Q: The target is the ribonuclease P protein component from the Terrabacteria group, with this sequence: MRRVVKREHRILKNEQFQNIIKNGKLTKTPLCYGYFAPNELETLRVGVAVSKKIGNAVTRNKIKRQIKAIVRPYIKTHTGDFIIVAKKEINNSSFGDLVDAIAKIFDSNGD

The starting binder is a nanobody: EVQLVESGGGLVQAGGSLRLSCAASGRTSSTHSYGWFRQAPGKERTFVARIIVDVDETYYADSVKGRFTISRDNAKNTVYLQMNSLKPEDTAIYYCAAEEVSSGGDREYYWGQGTQVTVSS

Computed backbone of the complex, before any changes:
Amino acid sequence: MRRVVKREHRILKNEQFQNIIKNGKLTKTPLCYGYFAPNELETLRVGVAVSKKIGNAVTRNKIKRQIKAIVRPYIKTHTGDFIIVAKKEINNSSFGDLVDAIAKIFDSNGD
Amino acid sequence: EVQLVESGGGLVQAGGSLRLSCAASGRTSSTHSYGWFRQAPGKERTFVARIIVDVDETYYADSVKGRFTISRDNAKNTVYLQMNSLKPEDTAIYYCAAEEVSSGGDREYYWGQGTQVTVSS
Repeated sequence: MRRVVKREHRILKNEQFQNIIKNGKLTKTPLCYGYFAPNELETLRVGVAVSKKIGNAVTRNKIKRQIKAIVRPYIKTHTGDFIIVAKKEINNSSFGDLVDAIAKIFDSNGD
Repeated sequence: EVQLVESGGGLVQAGGSLRLSCAASGRTSSTHSYGWFRQAPGKERTFVARIIVDVDETYYADSVKGRFTISRDNAKNTVYLQMNSLKPEDTAIYYCAAEEVSSGGDREYYWGQGTQVTVSS
């Protein structure tokens, strides 16, 4: 079985993003907020939001890459739409702390 | 609990601008996000804009994106909606909303009384 990380595993449309932010179940962690809504696609879709207040483009892209890497294993075990909204505390945290925060979001939803 | 008072509504000609204010008071420390919604006569209340307090991420309905800006003054506990390039279809009662989130993740909205915006052609 081949693993493929494709753009279809991201939430691409503003309207889907807005609906999940508006209506989804919210999980608060020290490093990020997780929004979850079930979908009818039986796939995992994850969007990542990183505010300009957190850092420059290099910093924001690094955070996005870290979050995407952490969520990738959940493709096998979870379905639904997730949005991960980074908090500024990520800048002063370890990668392991971010793994734990994201695990809390996925442990609560989508399995 | 949190109380919300909107102001700044009025009559404006198409193409004009208006700035709405929402003063938040009471228990504001637990507020997760603020938003603006609007309701035209005979229609359902619809989303306009949202700002997440902790991170200042903003979100807009497609119909207002590029024309409206939500912002916040933390020192005054006030949320604003700057409305530019107004159109007659923007005519509605505009409501400020505050979202609180329980420890279990349940989301609760508190609403202001609304302020009327009328855009004449």

Where do they meet?

A: The site spans a target helix carrying N14, F17, Q18, I21 and K22, strands carrying L26, K28, Y33, Y35 and V85, and nearby S51, K53 and K87. The nanobody uses all three CDR loops and some framework. Numbering is sequential along each chain, not by an antibody scheme. Nothing here is measured: the structures are predicted, and each mutation's effect is inferred from how a model rates the interface. Each variant is built on the best design so far, the incumbent, and compared with it.

Q: What does I52L+Y59L do?

A: Predicted binding is weaker. In the starting CDR2, I52 rests on target Y35, while Y59 covers target F17, Q18 and I21. The variant cannot be placed reliably. Leucine may fit one or both surfaces poorly, but the two effects cannot be separated.

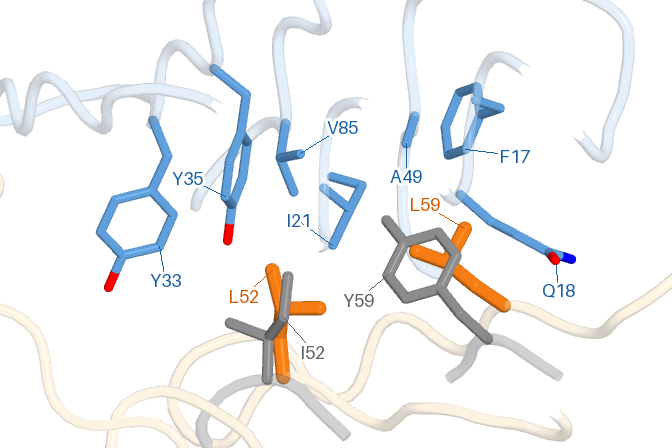
I52L+Y59L near target F17, Q18, I21 and Y35, with old side chains gray, new ones orange and target residues blue. Throughout, dashed lines are the polar contacts of just the one model drawn; some don't hold up in repeat predictions, and the text doesn't count them.

Q: And Y109V, in CDR3?

A: It underperforms in silico. The tyrosine hydrogen-bonds to the backbone of target K22, which a valine side chain cannot do. That may matter, though the variant has no dependable pose to check.

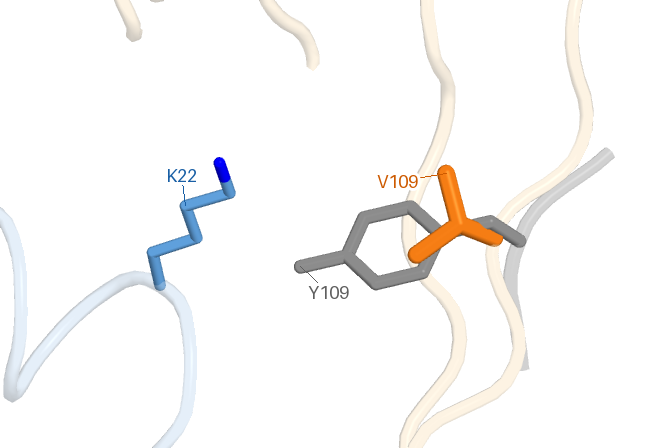
Y109V beside target K22.

Q: How does R107F fare?

A: It is less likely to bind, by the model. This CDR3 arginine hydrogen-bonds to the backbone of target I21, K22 and G24 at the helix end, and lies against target Y35. The variant's placement is uncertain, but a phenyl ring has no donors for those bonds.

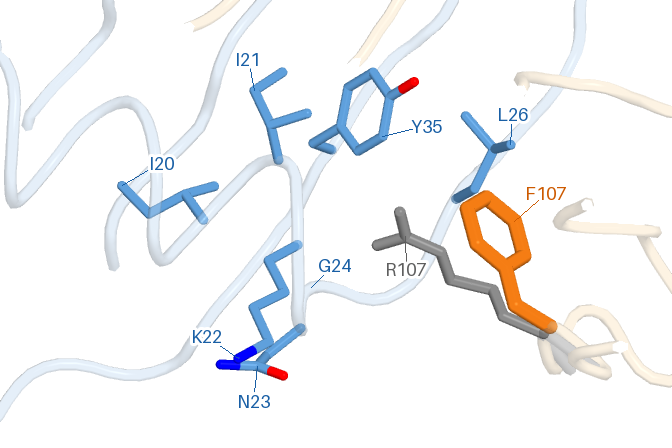
R107F overlaid on the incumbent's pose, near target I21, K22, G24 and Y35.

Q: What about S29F+H32F, in CDR1?

A: The pair is inferior by the score. Binder S29 has no consistent contact, whereas H32 touches target L26 and Y33 and hydrogen-bonds to target Y35. No clear pose emerges, so added bulk and lost polarity both remain possible causes.

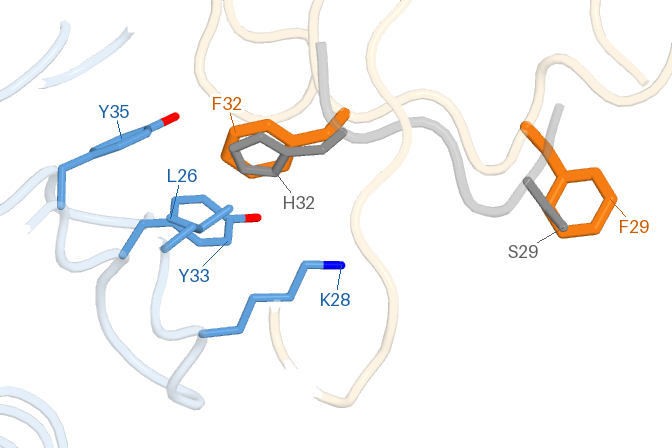
S29F+H32F with target L26, K28, Y33 and Y35.

Q: What happens with R107T?

A: Predicted affinity is lower, and the model settles on no binding mode. Threonine is polar but probably too short to span the target backbone from I21 to G24. Taken with phenylalanine, this suggests the position needs both reach and hydrogen-bond donors.

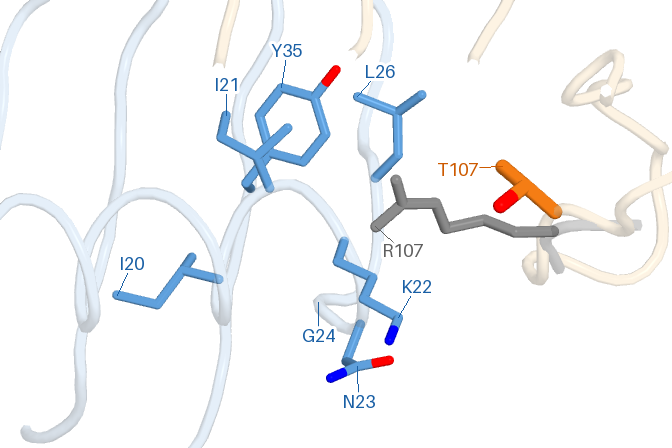
R107T overlaid on the incumbent's pose, near target I21, K22, G24 and Y35.

Q: And V55L+D56L, in CDR2?

A: This variant underperforms in silico. Binder V55 makes a backbone hydrogen bond to target S51 and leans on target K87, while binder D56 forms a salt bridge with target K53. Leucine cannot keep that charge pair, although without a trustworthy pose neither mutation can be singled out.

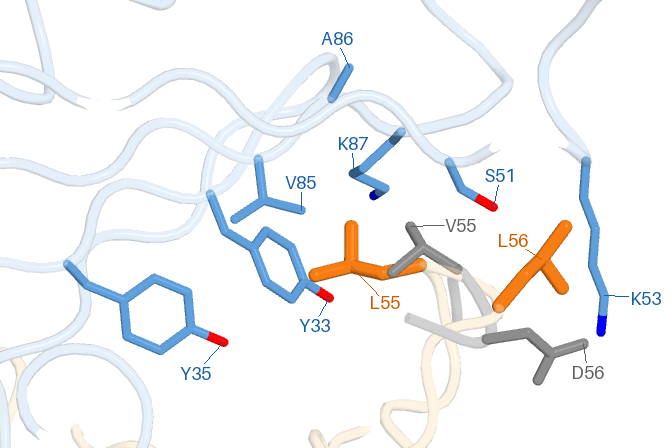
V55L+D56L with target Y33, S51, K53 and K87.

Q: How about H32F+V55I?

A: Predicted binding is weaker. Phenylalanine cannot supply the histidine's hydrogen bond to target Y35, and isoleucine enlarges the side chain next to target K87. The new contacts are unresolved. Both variants containing H32F lose, but neither isolates it.

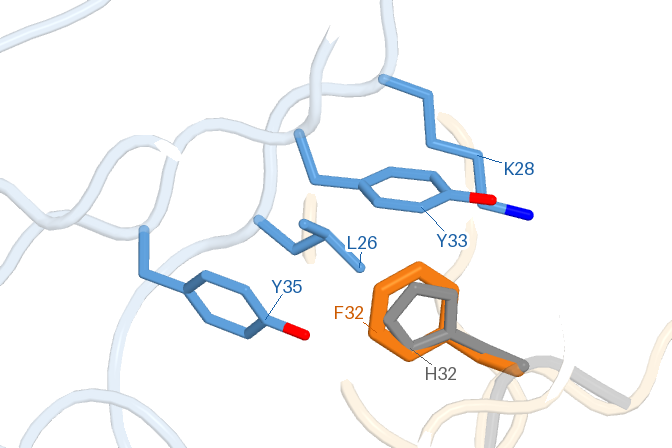
H32F with target L26, K28, Y33 and Y35.

Q: What does R50Y do?

A: Predicted binding is much stronger, and this becomes the incumbent. The CDR2 arginine lies against target I21 and K22; tyrosine keeps I21 and both touches and hydrogen-bonds to target Y35. Bridging helix and strand may explain the gain. Binder I52 also reaches target V85, and binder R107 reaches target L26. Some contacts go, including binder D54's salt bridge to target K87 and binder Y109's bond to target K22, so that bond is dispensable here.

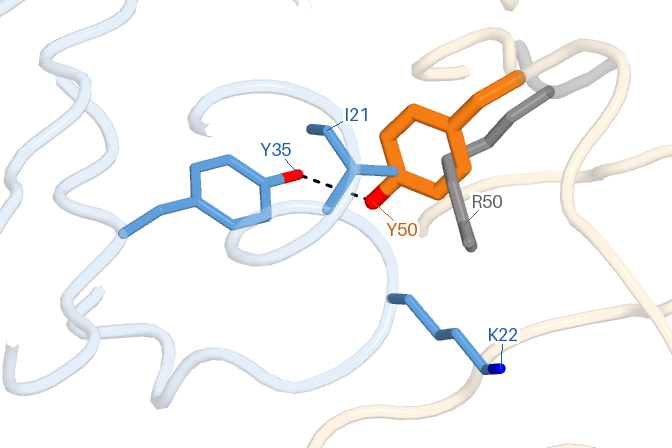
R50Y among target I21, K22 and Y35.

Q: What about V55L alone on that design?

A: It is far inferior by the score. Leucine reaches target Y33 and K87, but the backbone bond from position 55 to target S51 disappears. Binder H32 and Y50 both lose their hydrogen bonds to target Y35. The loop seems to shift at their expense, despite new bonds from binder D56 and E57.

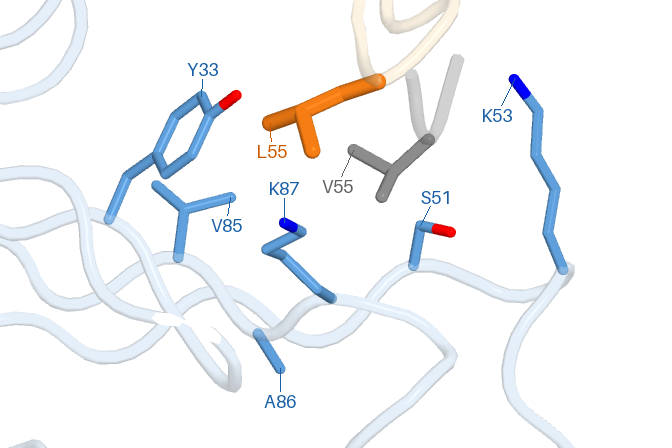
V55L with target Y33, S51, K53 and K87.

Q: And V55L+Y59H?

A: Predicted affinity is much lower, with no reliable pose. Histidine offers a smaller, more polar ring where binder Y59 covers target F17 and I21. Since V55L alone is already costly, the histidine's share is unclear.

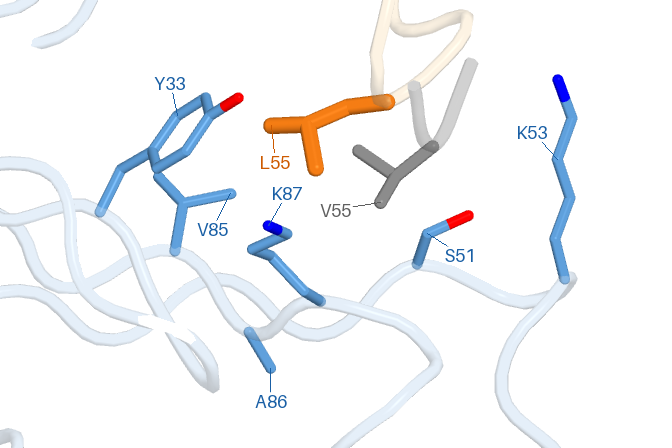
V55L, from the V55L+Y59H variant, near target Y33, S51 and K87.

Q: How does H32N+V55L compare?

A: It underperforms the incumbent in silico. Asparagine trades the histidine's contacts with target L26, Y33 and Y35 for a hydrogen bond to target K28, and leucine sits against target Y33, V85 and K87. Binder Y50 again loses target Y35. The drop is smaller than for V55L alone, suggesting that N32 makes leucine easier to accommodate.

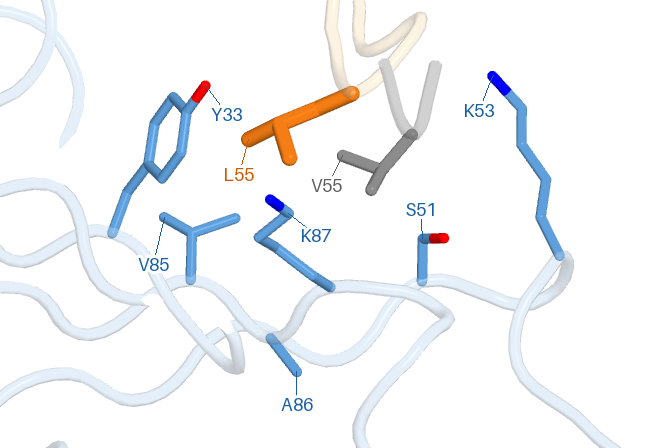
V55L, from the H32N+V55L variant, near target Y33, V85 and K87.

Q: What happens with H32Y+V101Y?

A: The model finds it far less likely to bind. Binder H32 and CDR3's V101 both touch target L26, and V101 also meets target K28. Two tyrosines might crowd this shared patch, but the variant's position is too uncertain to tell.

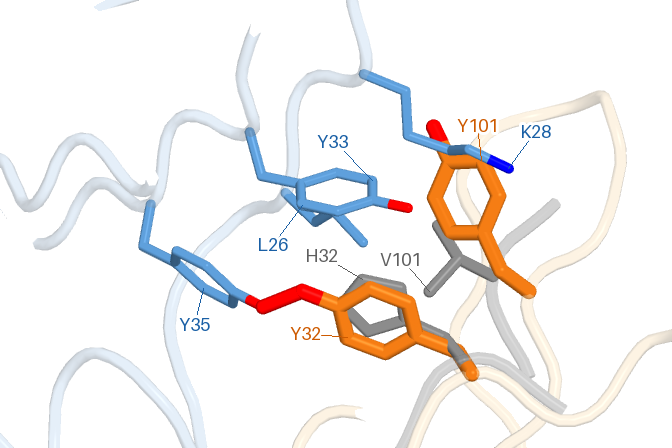
H32Y+V101Y with target L26, K28, Y33 and Y35.

Q: And H32N+E99D?

A: It outperforms in silico, so both mutations join R50Y in the incumbent. Of the histidine's partners, N32 keeps only target L26. Position 99, in CDR3, has no persistent target contact before or after. Binder F47 and Y50 gain target K22 and binder I52 gains target I21, while Y50 leaves target Y35. These exchanges do not clearly explain the gain, and neither mutation can take sole credit.

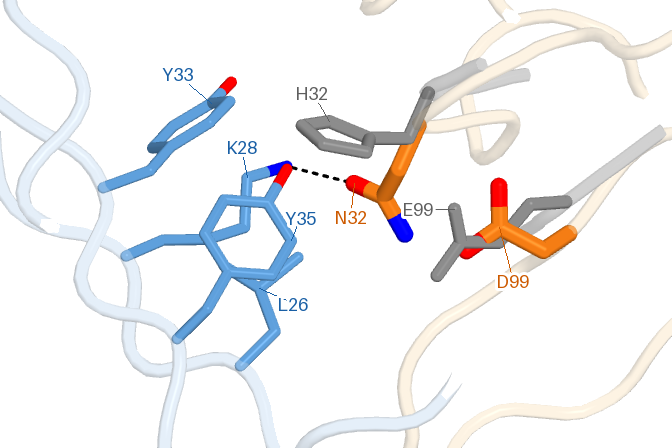
H32N+E99D with target L26, K28, Y33 and Y35.

Q: What does V55L do in this background?

A: Predicted binding is about unchanged, and the incumbent stays. Valine here already touches target V85 and K87; leucine adds target Y33 but gives up the backbone bond to target S51. Binder positions 32 and 50 now have no hydrogen bonds to target Y35 to lose, which may be why the same mutation is tolerated.

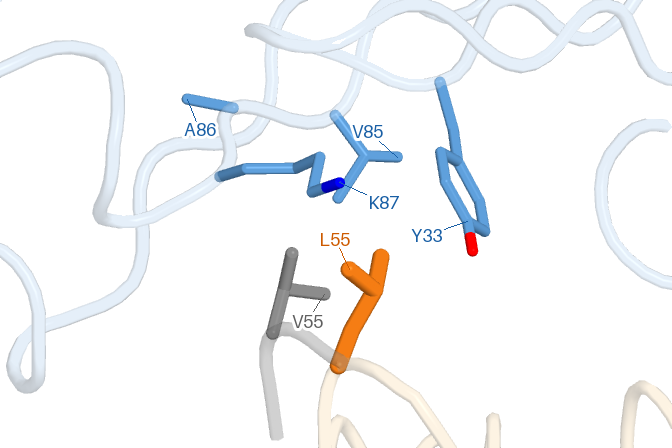
V55L beside target Y33, V85, A86 and K87.

Q: And V55Y?

A: Predicted affinity is far lower. Tyrosine touches target Y33 and V85 and hydrogen-bonds to target Y35, but loses the valine's contacts with target S51 and K87. Binder I52 also comes away from both target tyrosines, so the large ring may displace a useful neighbour.

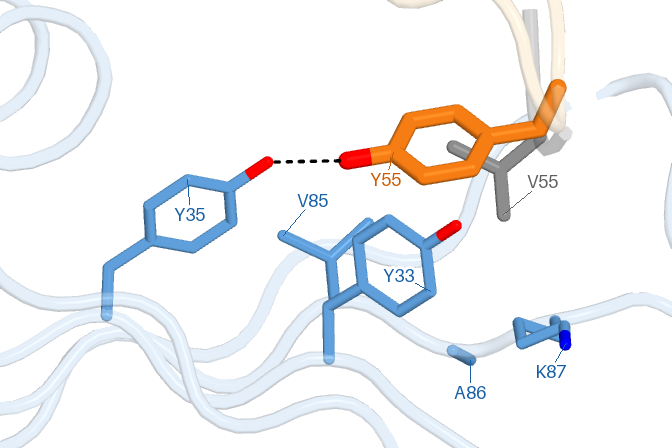
V55Y with target Y33, Y35, V85 and K87.

Q: How does I52F+R107Y fare?

A: It is greatly inferior by the score. Binder I52 nestles among target I21, Y33 and Y35, and binder R107 bonds to the backbone of target I21 and G24. No convincing pose results. Crowding at 52 and loss of arginine's donors are both plausible causes.

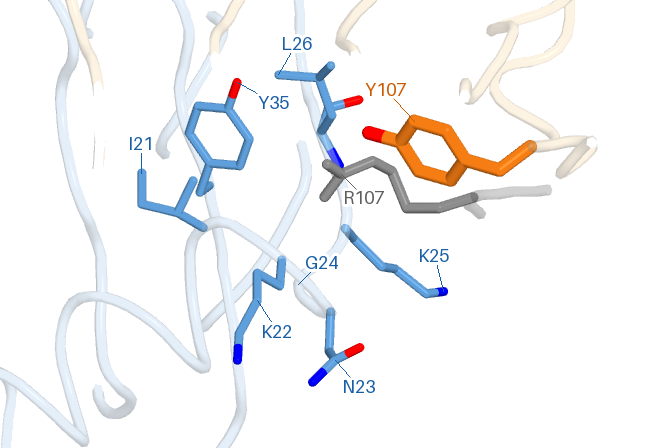
R107Y overlaid on the incumbent's pose, near target I21, G24, L26 and Y35.

Q: What about Y50R+V55I?

A: Predicted binding is much stronger, making this the incumbent. The restored arginine touches target I21 and K22, just as the tyrosine does. Isoleucine keeps target K87 and exchanges target S51 and V85 for Y33. Elsewhere, binder D54 gains a salt bridge with target K28, binder D56 a backbone bond to target K53, and binder F37 a contact with target K22. CDR2 may be better seated, but the gain belongs to the pair.

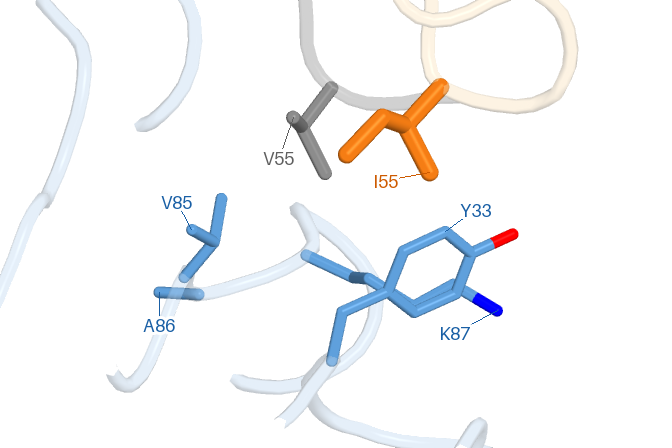
V55I with target Y33, V85, A86 and K87.

Q: Which design comes out best overall?

A: That one, with this sequence: EVQLVESGGGLVQAGGSLRLSCAASGRTSSTNSYGWFRQAPGKERTFVARIIVDIDETYYADSVKGRFTISRDNAKNTVYLQMNSLKPEDTAIYYCAADEVSSGGDREYYWGQGTQVTVSS

It carries H32N+V55I+E99D relative to the start, R50Y having been reversed. Its predicted binding is far stronger than the start's, and its interface is modelled with confidence.

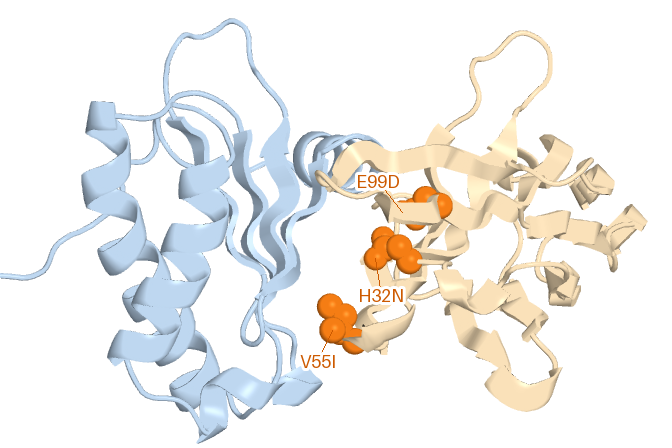
The whole final complex, with the target pale blue, the binder pale orange and the side chains of H32N+V55I+E99D as orange spheres.

Q: What does this target want from a binder?

A: Along the target helix, the predictions favor an aromatic binder Y59 over F17, Q18 and I21, with binder R50 against I21 and K22. They also favor long hydrogen-bond donors for the exposed target backbone: binder R107 for I21 and G24, and binder Y109 for K22. The framework contributes too, with F37 on target K22, F47 on target Q18, and Y60 and D62 bonding to target N14.

Against target Y33, they favor medium, branched hydrophobic side chains at binder 52 and 55, both isoleucine in the best design. Nearby acidic residues complement the target's lysines, binder D54 pairing with K28 and binder D56 with K53. A small, polar N32 is favored in combination with D99.

They disfavor replacing binder R107 or shortening Y109 to valine, and tyrosine at 55. Variants with larger rings at 32 or 52, smaller residues at 59, or no charge at 56 also lose, though always with a second mutation present. Preferences can depend on the surrounding sequence, as leucine at 55 shows, so a mutation is best judged again when the rest of the interface changes.